Engineer: The target is a bacterial transcriptional repressor: MERAIRYSKKREAILAAIRGTKCHPSAEWVYQTLKPEHPDLSLGTVYRNLVFFQETGAIQSIGVVKGQERFDGDTTPHSHFICSGCGAVLDLDQLTLNKQLDERISDQYGIAVQRHELIFHGLCQTCMHHNEEEIKS

The starting design is a 68-residue minibinder: GEETEEERKDREAAPLYHMRRGALNMKEAISAFMYDNGEKLSRRTKRILYRIMSILQRIANILRKMMQ

Here is the predicted structure of the unmutated complex.
Amino acid sequence: MERAIRYSKKREAILAAIRGTKCHPSAEWVYQTLKPEHPDLSLGTVYRNLVFFQETGAIQSIGVVKGQERFDGDTTPHSHFICSGCGAVLDLDQLTLNKQLDERISDQYGIAVQRHELIFHGLCQTCMHHNEEEIKS
Amino acid sequence: GEETEEERKDREAAPLYHMRRGALNMKEAISAFMYDNGEKLSRRTKRILYRIMSILQRIANILRKMMQ
Repeated sequence: MERAIRYSKKREAILAAIRGTKCHPSAEWVYQTLKPEHPDLSLGTVYRNLVFFQETGAIQSIGVVKGQERFDGDTTPHSHFICSGCGAVLDLDQLTLNKQLDERISDQYGIAVQRHELIFHGLCQTCMHHNEEEIKS
Repeated sequence: GEETEEERKDREAAPLYHMRRGALNMKEAISAFMYDNGEKLSRRTKRILYRIMSILQRIANILRKMMQ
């Protein structure tokens, strides 16, 4: 019973950590963030729970950014921006996904589009200014 | 103490996760390569690459199930 209660607390803490941040965390971030309050937490525990949460739809993977898989606790439809300079992942909350695009593609190709995703790649404001300084120097 | 099955799965999970992620990374790299260079590739080469991607996905699914 005590082991099951501690394991359940770790699982809930992992999900809460992912849902409680906008940084789109990696497994390593979750581990380091929770380690102080859960000293017996292992990376293996984190990995198993991330895979479980993905499978059940509680979180989603954004893909690999600068060598690390990144996760989003917000599974509602929305768009992301990924900075190629520093690896920042930003929510584009003001962008409305266009369902008419889904209908047009479905008609054009004779398929049934159910949803689409938008991911933008570029340089964030900080990396833009850093890049301008390197070019001018 | 005896290690529970859940504790063993946790201990073994890191290499399984990395193997799964590696298979998916290779699949994604092949997909990106074909997107950028597909017009230069023969139909036979593209068919082989698609088959490799399918195998990598099956491997990733097996590794996921081993973690559960």

Where do they meet?

Analyst: The binder's first helix lies across target Gly44, Thr45, Tyr47 and Arg48 and reaches target Glu69 on a strand. Its second helix meets target Val51 and Glu55, and its N-terminal end touches target Arg3. Every structure and outcome here is computed, and none comes from a measurement.

Engineer: The best design so far is our template. What does the first step, leucine in place of Glu6, do?

Analyst: Glu6 forms a salt bridge with target Arg48. The mutation is predicted to be harmless but no gain, so the template stays. Leucine rests against target Tyr7, perhaps offsetting the lost bridge.

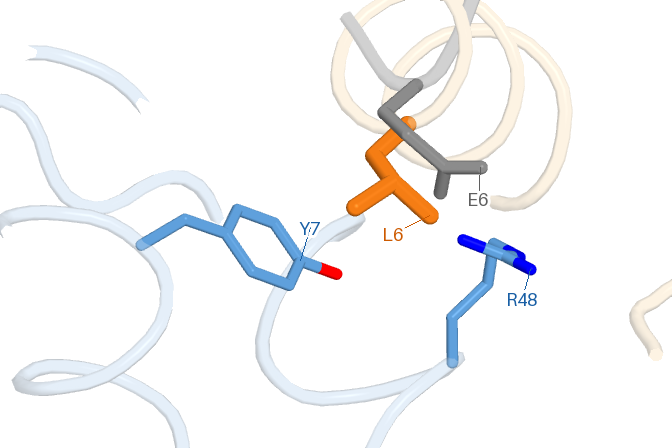
Leucine (orange) in place of Glu6 (gray), with target Tyr7 and Arg48 in blue. The close-ups each come from a single predicted structure, whose polar contacts are dashed; only those that persist from model to model count as bonds in the text.

Engineer: And tryptophan in place of Asp10?

Analyst: Asp10 hydrogen-bonds to target Thr45 and pairs with target Arg48. This variant is expected to be a far weaker binder. It has no reliable placement, possibly because the large ring cannot fit against the target helix.

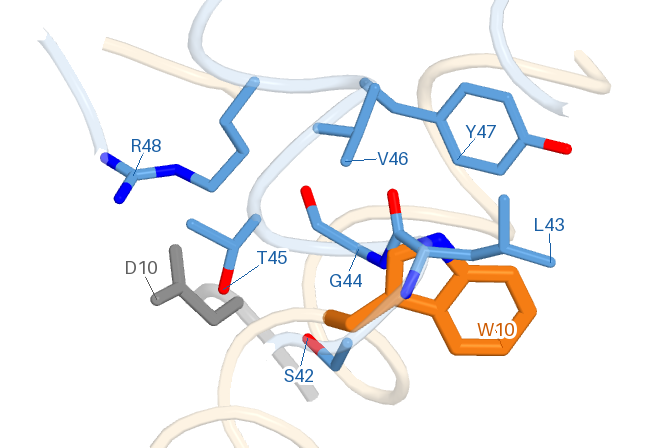
Tryptophan in place of Asp10, overlaid on the template's pose near target Gly44, Thr45 and Arg48.

Engineer: What about tryptophan in place of Lys9?

Analyst: Lys9 lies against target Arg48 despite their like charges. The change is predicted to be harmful. How this variant docks is uncertain, which leaves the cause open.

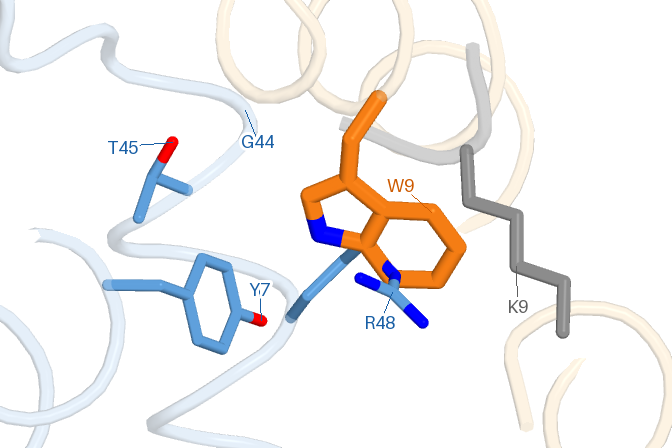
Tryptophan in place of Lys9, overlaid on the template's pose near target Tyr7 and Arg48.

Engineer: Glutamate in place of Arg20?

Analyst: Arg20 only grazes target Gln54. A weaker binder is expected, with no dependable docking. That faint contact does not explain the loss.

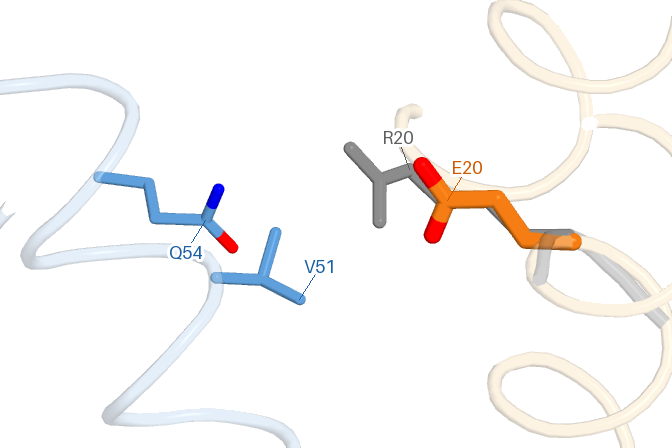
Glutamate in place of Arg20, overlaid on the template's pose near target Val51 and Gln54.

Engineer: How does tryptophan in place of Tyr17 fare?

Analyst: Tyr17 leans on target Tyr47 and hydrogen-bonds to target Glu69. The variant is expected to be a far stronger binder and becomes the template. Tryptophan spans target Ala27, Tyr47, Leu50 and Phe71, and covering that hydrophobic patch probably outweighs the lost hydrogen bond. Elsewhere, binder Leu24 gains contact with target Val64, while binder Met67 loses some packing.

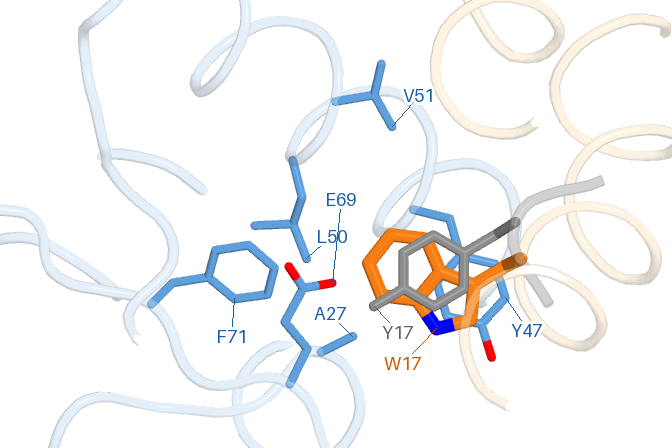
Tryptophan in place of Tyr17, with target Ala27, Tyr47, Leu50, Glu69 and Phe71.

Engineer: On that template, asparagine in place of Asp10?

Analyst: Asp10 now hydrogen-bonds to target Tyr7 and Thr45, touches target Gly44 and bridges to target Arg48. The mutation is predicted to be harmful. Asparagine hydrogen-bonds to target Thr45 and Arg48, but burying a polar group here may pay off only when it forms a charge pair.

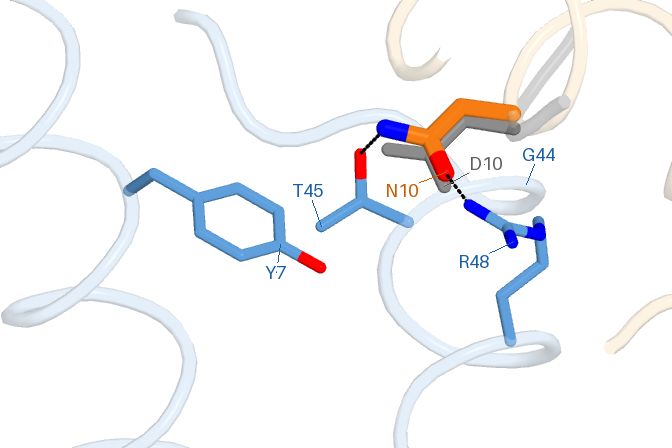
Asparagine in place of Asp10, with target Tyr7, Gly44, Thr45 and Arg48.

Engineer: What does tyrosine in place of Arg64 do?

Analyst: From the second helix, Arg64 covers target Val51 and pairs with target Glu55. The result is expected to be a weaker binder. Tyrosine touches target Val51 and Gln54 and hydrogen-bonds to the nearby target backbone, which apparently cannot replace the salt bridge.

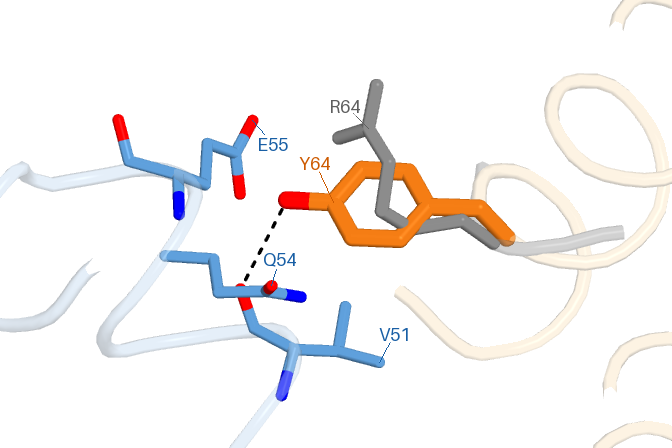
Tyrosine in place of Arg64, with target Val51, Gln54 and Glu55.

Engineer: And leucine in place of Glu28?

Analyst: Glu28, on the first helix, just brushes target Val64 and His121. This step is predicted to be harmful. Leucine does settle against target Val64, so the contacts offer no explanation.

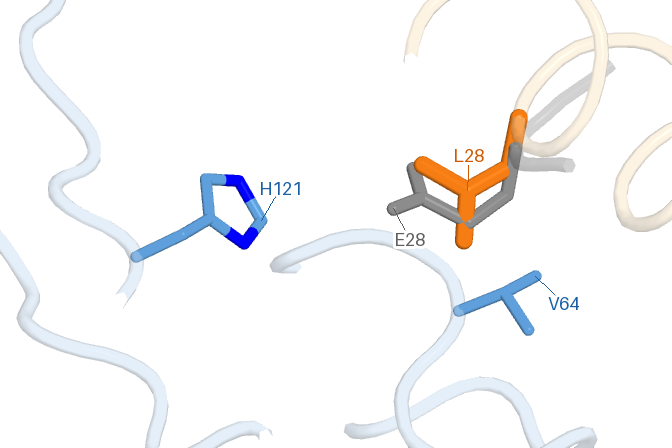
Leucine in place of Glu28, with target Val64 and His121.

Engineer: What about glutamate in place of Arg20 on the current template?

Analyst: Here Arg20 forms a salt bridge with target Glu69. A far weaker binder is expected, and its placement is unreliable. Repulsion between the two glutamates is plausible, and might also contribute on the earlier template.

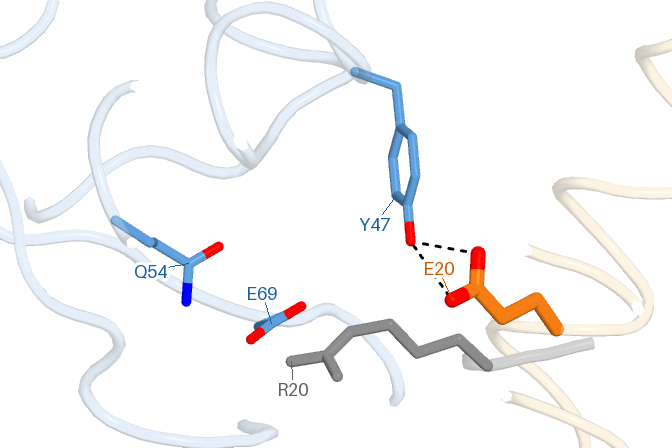
Glutamate in place of Arg20, with target Tyr47, Gln54 and Glu69.

Engineer: Tyrosine in place of Lys9?

Analyst: Lys9 still sits against target Arg48. The swap is predicted to be harmful. Tyrosine packs against that arginine while binder Asp10 stops doing so, suggesting that an aromatic ring here disturbs its neighbour.

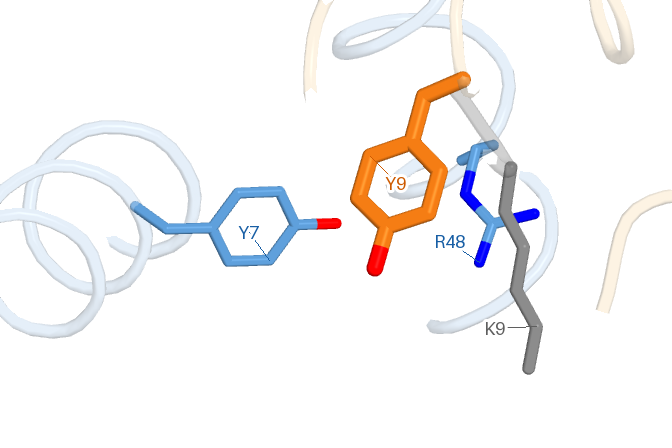
Tyrosine in place of Lys9, with target Tyr7 and Arg48.

Engineer: How about phenylalanine in place of Trp17?

Analyst: Trp17 covers target Ala27, Tyr47, Leu50 and Phe71. This variant is expected to be a weaker binder. Phenylalanine keeps only target Ala27 and Tyr47, so it seems too small for the patch. Binder Asn25 also loses its hydrogen bond to the backbone of target Gly67.

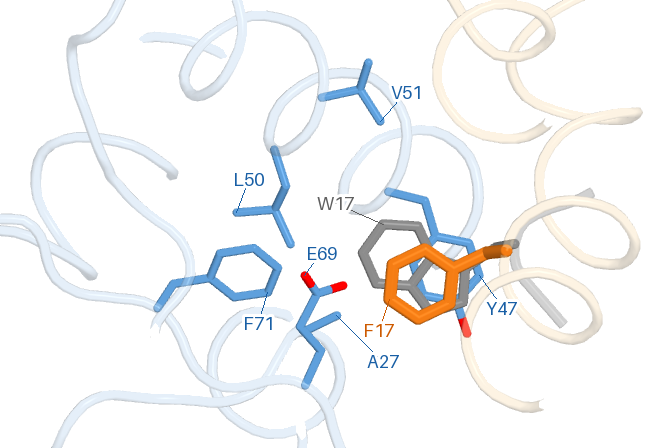
Phenylalanine in place of Trp17, with target Ala27, Tyr47, Leu50 and Phe71.

Engineer: And arginine in place of Met67?

Analyst: Met67, ending the second helix, touches target Val51 and makes a backbone hydrogen bond to target Arg48. The mutation is predicted to be very harmful. No trustworthy arrangement emerges, but a positive charge probably suits neither the valine nor the arginine there.

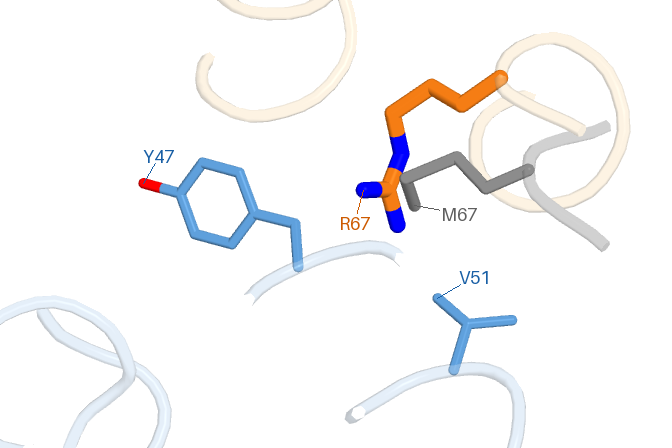
Arginine in place of Met67, with target Tyr47 and Val51.

Engineer: Leucine in place of Asp10?

Analyst: Asp10 nestles among target Tyr7, Gly44, Thr45 and Arg48. The design is expected to be a much weaker binder, with no clear docking. A branched hydrophobic side chain may fit poorly in this close, polar spot.

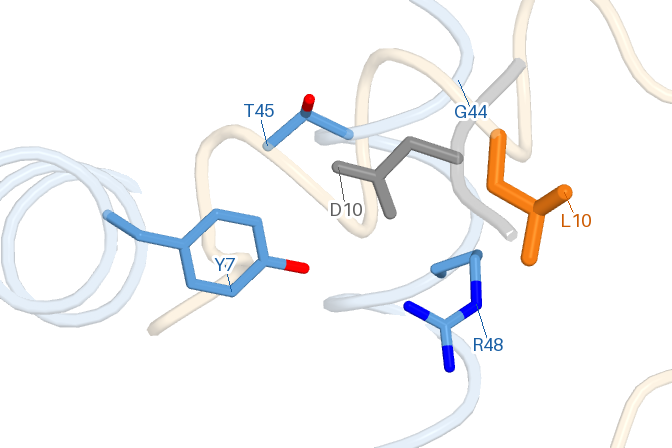
Leucine in place of Asp10, overlaid on the template's pose near target Gly44, Thr45 and Arg48.

Engineer: What does valine in place of Ala14 do?

Analyst: Ala14 hardly reaches target Tyr47. This step is predicted to be helpful, and valine joins the template. It packs against that ring, probably filling a gap, although binder Glu2 loses its backbone hydrogen bond to target Arg3 and binder Asp10 its packing with target Tyr7.

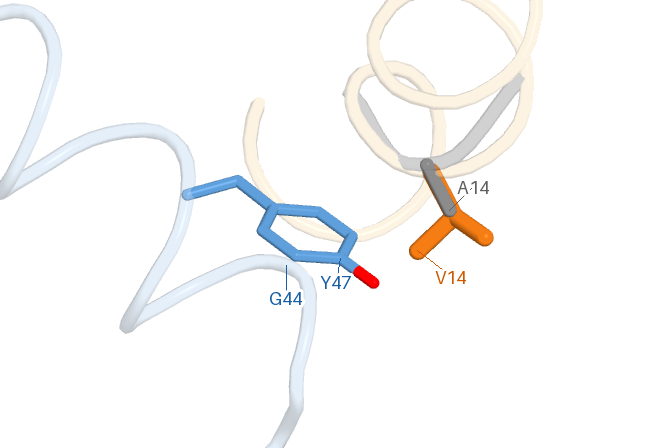
Valine in place of Ala14, with target Gly44 and Tyr47.

Engineer: And valine in place of Asp10?

Analyst: Asp10 retains its contacts with target Gly44, Thr45 and Arg48. The change is predicted to be severely harmful. The variant cannot be placed with confidence; branching near the backbone may crowd the target helix.

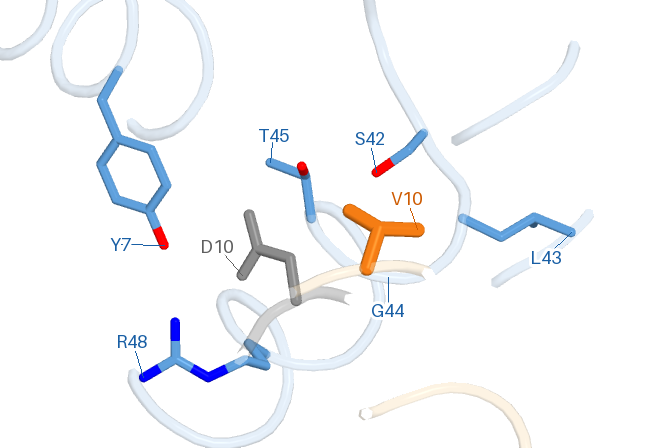
Valine in place of Asp10, overlaid on the template's pose near target Gly44, Thr45 and Arg48.

Engineer: How about leucine in place of Arg21?

Analyst: Arg21 hydrogen-bonds to the backbone of target Gly67, in a loop. A stronger binder is expected, so this becomes the template. Leucine lies against target Gln68, and compact nonpolar packing may suit that strand better than a flexible charged chain. Binder Met67 regains target Tyr47, while binder Leu24 leaves target Val64.

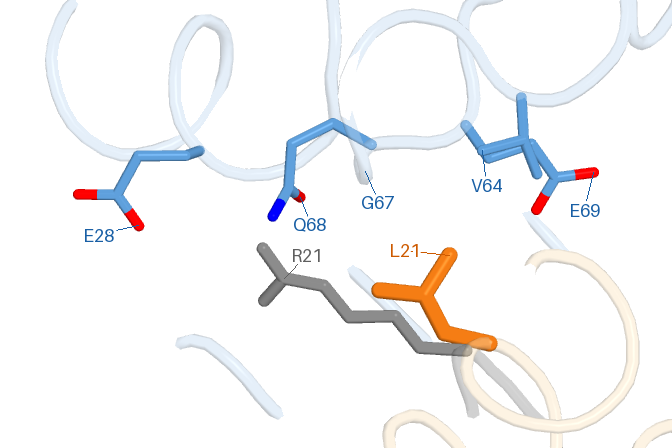
Leucine in place of Arg21, with target Val64, Gly67, Gln68 and Glu69.

Engineer: Valine in place of His18?

Analyst: His18 now only skims target Tyr47. The mutation is predicted to be neutral, and the template stays. Valine makes no lasting target contact, so this position seems to contribute little.

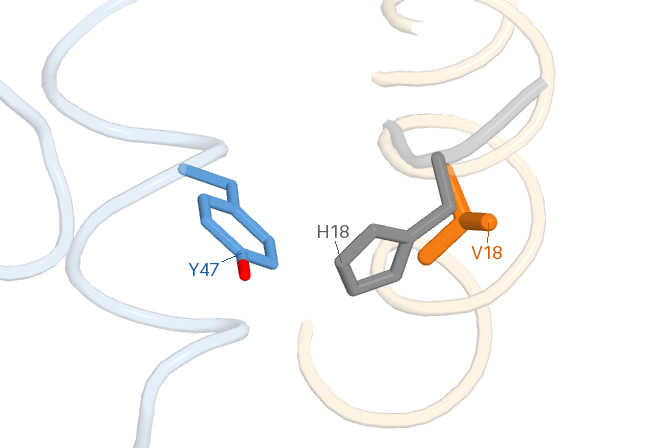
Valine in place of His18, with target Tyr47.

Engineer: What about isoleucine in place of Val14?

Analyst: Val14 rests on target Tyr47. Predicted binding is about the same, so valine is kept. Isoleucine meets the same ring, and its extra carbon apparently adds nothing.

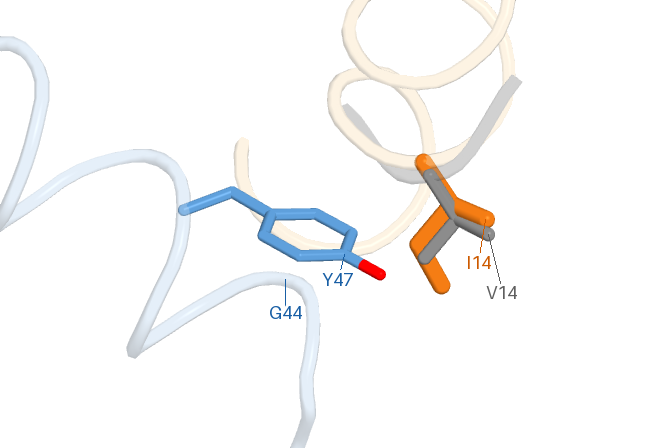
Isoleucine in place of Val14, with target Gly44 and Tyr47.

Engineer: And alanine in place of Asp10?

Analyst: Asp10 touches target Gly44, hydrogen-bonds to target Thr45 and pairs with target Arg48. The mutation is predicted to be harmless, though no improvement, and the template stands. Alanine touches only target Gly44; binder Glu6 also loses its salt bridge, and binder Met67 its contact with target Tyr47. Tolerance of those losses suggests that fit matters more here than charge.

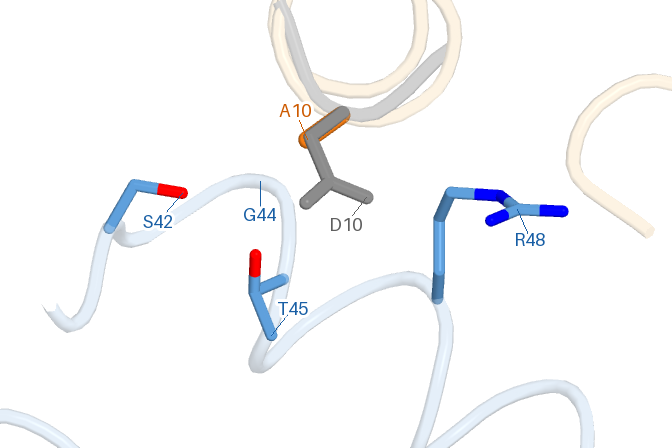
Alanine in place of Asp10, with target Ser42, Gly44, Thr45 and Arg48.

Engineer: Which design is best overall?

Analyst: The one carrying Val14, Trp17 and Leu21, which has a confidently modelled interface and is expected to be a far stronger binder than the start: GEETEEERKDREAVPLWHMRLGALNMKEAISAFMYDNGEKLSRRTKRILYRIMSILQRIANILRKMMQ

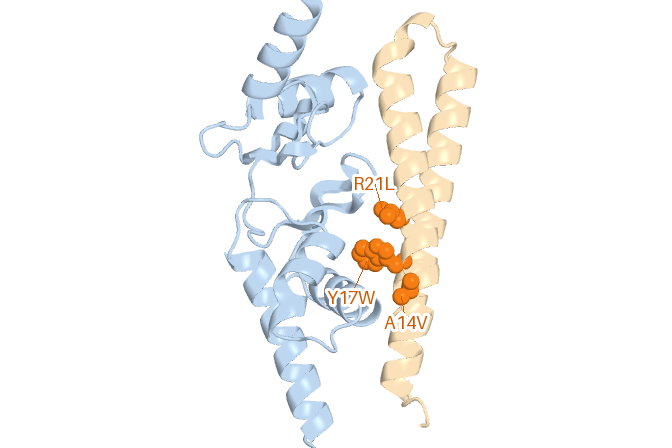
The final complex, with the target pale blue, the binder pale orange and side chains differing from the start as orange spheres.

Engineer: What does this target want from a binder?

Analyst: The predictions favor a hydrophobic face on the binder's first helix. Above all, that means tryptophan at 17 over target Ala27, Tyr47, Leu50 and Phe71, supported by valine or isoleucine at 14 against target Tyr47 and leucine at 21 against target Gln68. Around that face, they favor binder Arg20 and Arg64 paired with target Glu69 and Glu55 respectively, binder Met67 over target Val51, and aspartate or alanine at binder position 10.

On the binder, they argue against tryptophan, leucine, valine or asparagine at 10, aromatic rings at 9, smaller rings at 17, glutamate at 20, leucine at 28, tyrosine at 64 and arginine at 67.